# Editing a nanobody against a HisA/hisF family protein

The target was a HisA/hisF family protein from Methanobacteriales.

Target sequence: MIIPVLDIKNGEAVSGKSGMRETYKPLKTVFTDSSDPLKIAVSLKDAGAQRMYIADLDAIEGKGSNLNVIKEINRIIPVMFDAGANDVRSVAKTLNVASKAIVATETLHSFEDLDEIFESFEKDKLIVSIDIKNNHILSKYMDTNFDTLINKIADLKPDEIILLDISRVGTEKGVDQGFIDRLSKVETSIIIGGGIRDEDIDVLSKSSVEKFLVGSALHKGKIRHSFQ

Starting nanobody, numbered sequentially: QVKLQESGGGLVQPGESLTLSCAVSVRDFDDYMLGWYRQAPGKQREMVASIVSEENIFYLDSVKGRFTVSRDNTKNTVKLQMNSLKPEDTAIYYCNADYLETIFSDGYWGQGTQVTVSS

None of these binders was made or assayed; their structures and binding effects are all predictions.

## Y59F/F104L/G107R

Incorporating Y59F/F104L/G107R was predicted to reduce affinity relative to the parent, the best design so far. In CDR3, F104 had rested on target G84, A85 and S90, whereas leucine lay against target G62. The new R107 crowded target R89, probably repelling it, and binder S105 and D106 lost hydrogen bonds. Binder position 59 stayed peripheral.

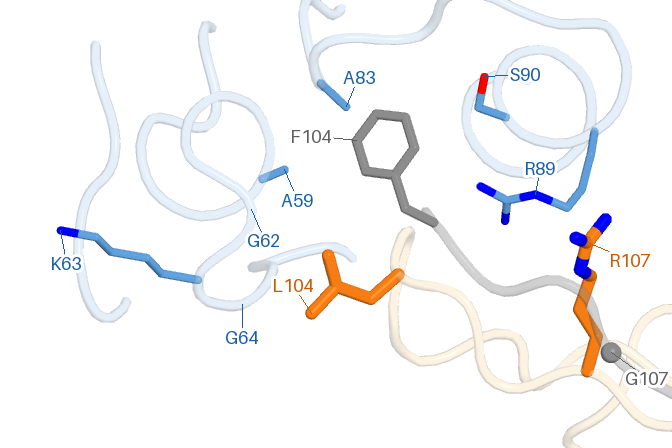
F104L and G107R near target G62, R89 and S90, with old side chains gray, new ones orange and target residues blue. Here and below, any dashes link polar atoms that lie close in one sampled model; the text follows the consensus of the predictions, so the two can differ.

## V52A/E101S/I103D

Predicted affinity following V52A/E101S/I103D decreased sharply, and the mutant could not be placed reliably. The parent's I103 packed against target L67, A83, S90 and K93, so aspartate may have put a charge where hydrocarbon was needed. The other two edits could also have contributed.

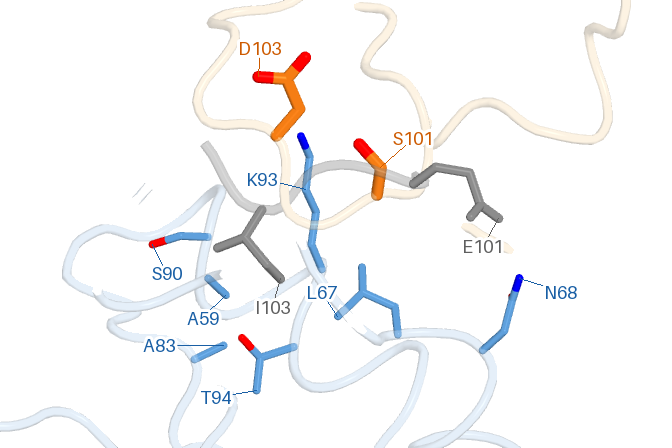
I103D and E101S, laid onto the parent's pose, near target L67, A83, S90 and K93.

## V52L

For the V52L mutant, computed affinity fell relative to the parent. Leucine kept this CDR2 position against target N96, but binder N56 moved its hydrogen bond to that residue's backbone, and packing was both gained and lost elsewhere. The longer side chain may have disturbed the surrounding fit.

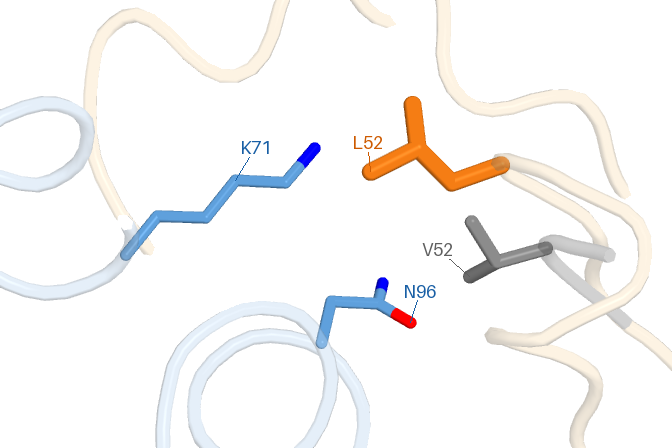
V52L with target K71 and N96.

## F104H

Incorporating F104H was predicted to boost affinity, and this mutant became the parent. Histidine exchanged phenylalanine's packing on target G84, A85 and S90 for a hydrogen bond to the G84 backbone, while binder N56 gained packing on target N96. A polar ring plausibly suited this target loop because it could pair with an available backbone group.

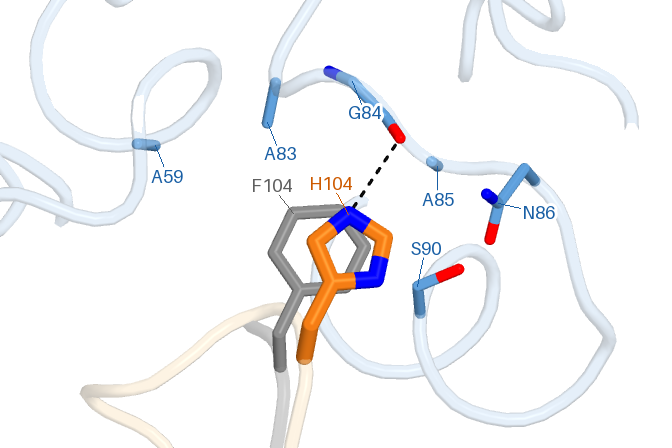
F104H beside target G84, A85 and S90.

## F58N/I103T

Following F58N/I103T, modelled affinity decreased greatly from that of the parent. Binder F58 had covered target A92, L95 and F121, but asparagine reached only F121. Threonine retained only target S90 from isoleucine's partners, and binder D106 lost its salt bridge to target R89. Both edits made a hydrophobic residue smaller and more polar, so lost packing was the likely cause.

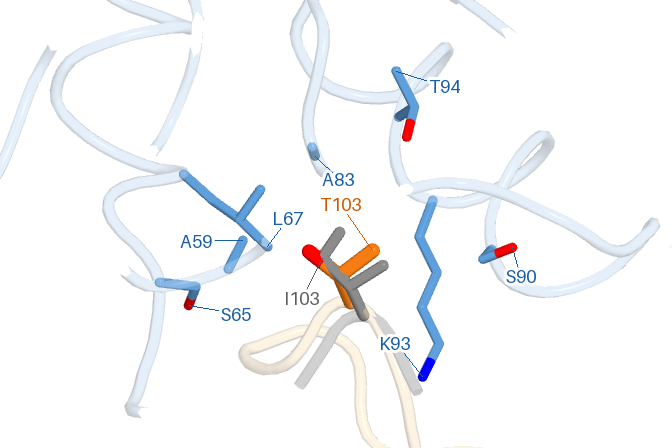
I103T among target L67, A83, S90 and K93.

## E54D/N56Q/T102E

For the E54D/N56Q/T102E mutant, expected affinity fell. Binder N56 had hydrogen-bonded to target N96 and the L95 backbone, and glutamine only grazed them. Position 54 stayed off the target, while position 102 kept its backbone bond to target K93. The loss at 56 may have outweighed new contacts from binder M47 to target E116 and S120, and from binder H104 to target A83.

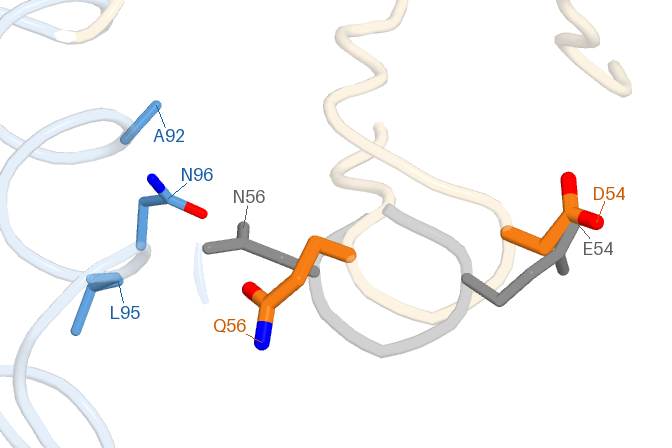
N56Q and E54D with target A92, L95 and N96.

## E55G

Incorporating E55G was predicted to reduce affinity. Neither residue touched the target consistently, so the contacts offered no explanation, although glycine might have loosened CDR2.

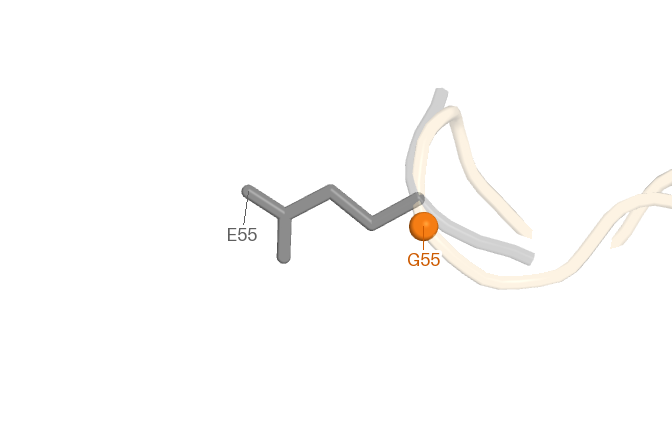
E55G, with the parent laid onto the new pose and no target residue near enough to draw.

## F58G/D98V/L100D

Computed affinity decreased following F58G/D98V/L100D, and the binder adopted a different pose. Glycine removed the aromatic packing at 58, and valine abolished the salt bridges from binder D98 to target R89 and K93. V98 instead met target K17, while D100 hydrogen-bonded to the backbone of target G195 and S216. These contacts apparently did not replace the old ones.

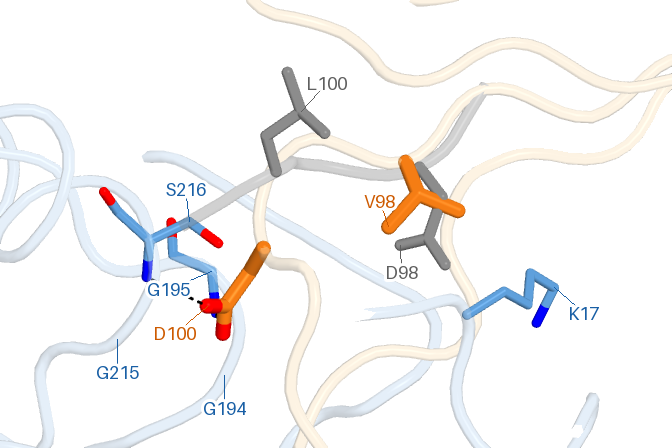
L100D and D98V near target K17, G195 and S216, with the parent laid onto the new pose.

## M33L/T102E

For the M33L/T102E mutant, predicted affinity rose, and both edits joined F104H in the parent. In CDR1, leucine packed on target R89, A92 and K93 as methionine had, perhaps with less flexibility to lose. E102 kept the backbone bond to target K93 and brought a complementary charge to its vicinity.

Binder M47 gained contacts with target E116 and S120, and binder H104 bonded to the backbone of target A83. The same gains had accompanied T102E in the unsuccessful E54D/N56Q/T102E mutant, so they did not guarantee improvement. Neither edit was tried alone.

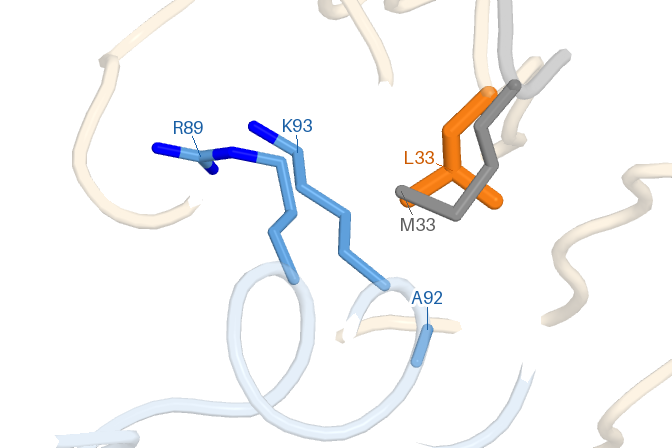
M33L against target R89, A92 and K93.

## I103P

Incorporating I103P was predicted to reduce affinity severely, leaving no dependable pose. Proline probably could not fill isoleucine's space between target L67, A83, S90 and K93, and its ring may also have distorted the CDR3 backbone.

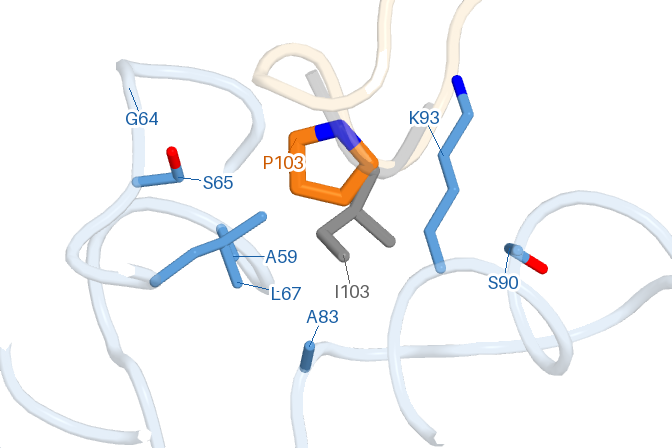
I103P with target L67, A83, S90 and K93.

## L33Y/I103V/H104Y

Modelled affinity following L33Y/I103V/H104Y decreased steeply, and the binder's placement became uncertain. Tyrosine may have been too bulky where L33 met a target helix, or where H104 bonded to the backbone of target A83 and G84. Valine also shortened the side chain at 103. These effects could not be separated.

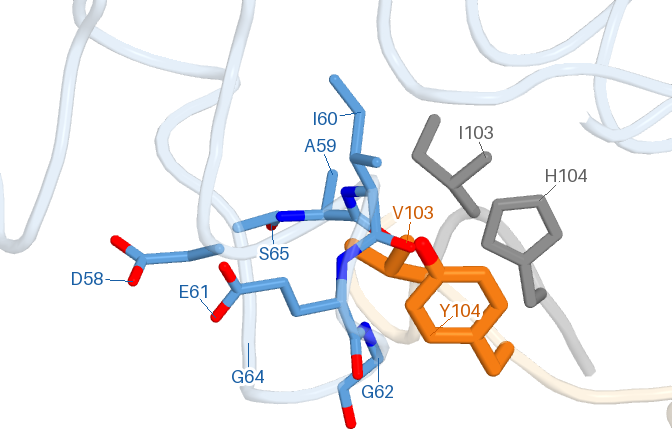
H104Y and I103V, laid onto the parent's pose, near target A59, G62 and S65.

## N56Q/I103M/D106P

For the N56Q/I103M/D106P mutant, expected affinity rose, and all three edits were carried forward. Methionine preserved the packing on target L67, A83, S90 and K93, where a flexible hydrophobic chain may have fitted well. Q56 bonded to the backbone of target L95, replacing a bond to target N96.

Proline gave up the salt bridge to target R89, and binder S105 lost its hydrogen bond to target K93. A stiffer CDR3 might have compensated, but no single edit could be credited.

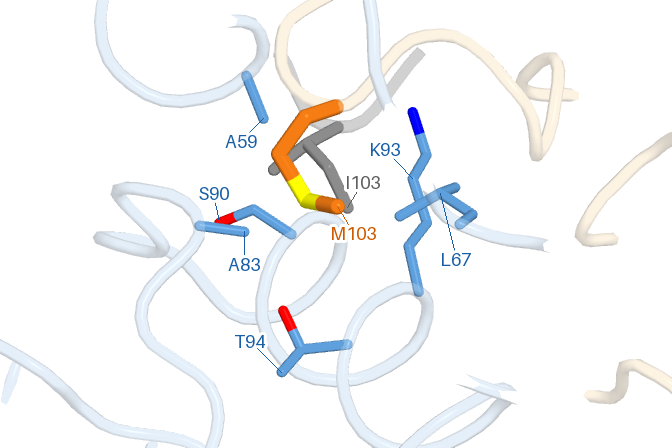
I103M among target L67, A83, S90 and K93.

## D31E/V52L/S53T

Incorporating D31E/V52L/S53T was predicted to reduce affinity greatly. Binder positions 31 and 53 had no stable target contact before or after, and leucine still lay against target N96. The contacts did not account for so large a loss.

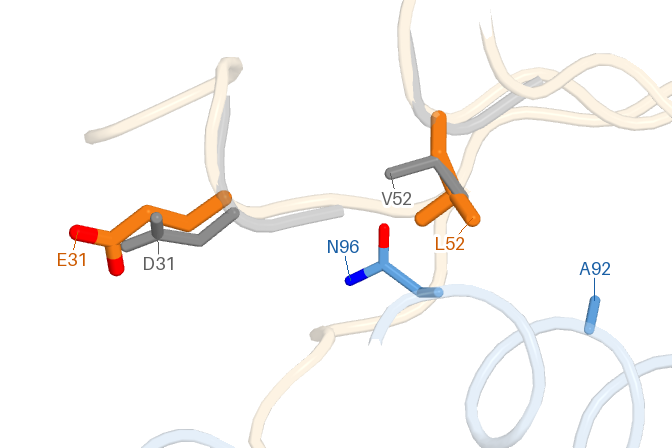
V52L and D31E with target A92 and N96.

## V52I/E101G/M103P

Following V52I/E101G/M103P, computed affinity decreased sharply, and no trustworthy pose emerged. Proline again replaced the side chain that packed on target L67, A83, S90 and K93, making it the leading suspect given I103P. Glycine may also have loosened the binder backbone where it bonded to target S65, and the effect of V52I was unresolved.

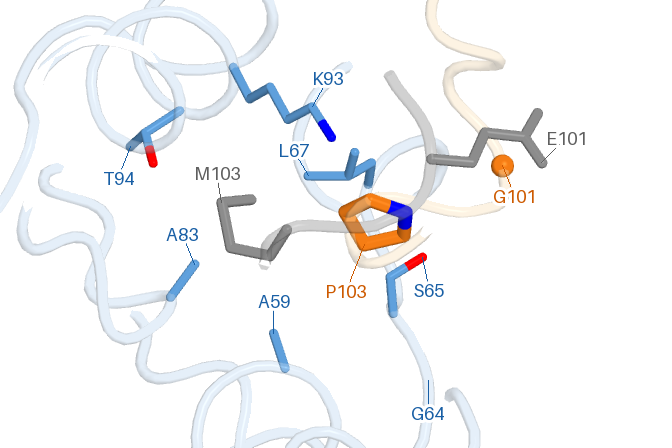
M103P and E101G near target S65, L67, A83 and K93.

## V52L on the updated parent

For this V52L mutant, predicted affinity fell far below the parent's. Position 52 lost steady contact with target N96, binder L33 lost its packing on target K93, and binder L60 no longer packed on target E119. Leucine had now failed alone in two backgrounds, suggesting limited room, and could have accounted for the D31E/V52L/S53T result.

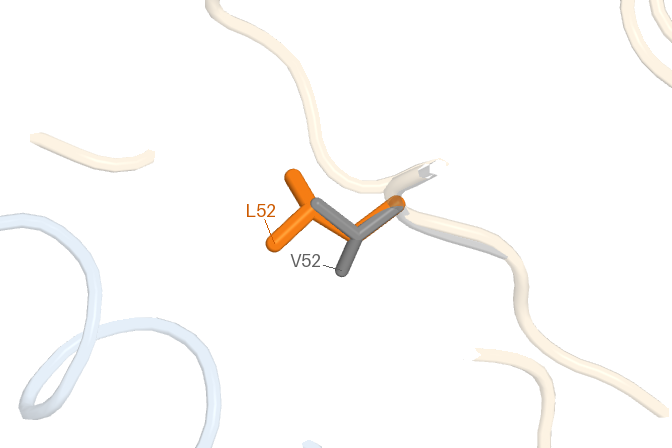
V52L, with the parent laid onto the new pose and no target residue within drawing range.

## M33L/N56Q/T102E/I103M/F104H/D106P

The best design carried these six edits. It had a confidently modelled interface and was predicted to bind far better than the starting nanobody.

Final sequence: QVKLQESGGGLVQPGESLTLSCAVSVRDFDDYLLGWYRQAPGKQREMVASIVSEEQIFYLDSVKGRFTVSRDNTKNTVKLQMNSLKPEDTAIYYCNADYLEEMHSPGYWGQGTQVTVSS

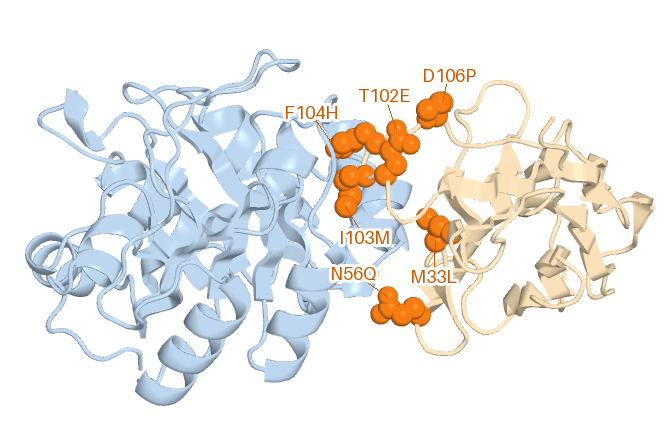
The final complex, with the target pale blue, the binder pale orange and the edited side chains as orange spheres.

The predictions favored a binder that gripped the target helix around R89, A92 and K93 with hydrophobic side chains: leucine at 33, phenylalanine at 58, and methionine or isoleucine at 103. An acidic binder D98 paired with target R89 and K93, histidine at 104 bonded to the target G84 backbone, and a compact valine at 52 sat against target N96. Framework residues M47, L60, D61 and K64 extended the interface along target E116 to E122.

The predictions disfavored proline at 103, leucine at 52 and glycine at 55, each tried alone. Combined edits also argued, less directly, against small or polar residues at 58 and 103, removal of the charge at 98, tyrosines at 33 and 104, and a positive charge beside target R89.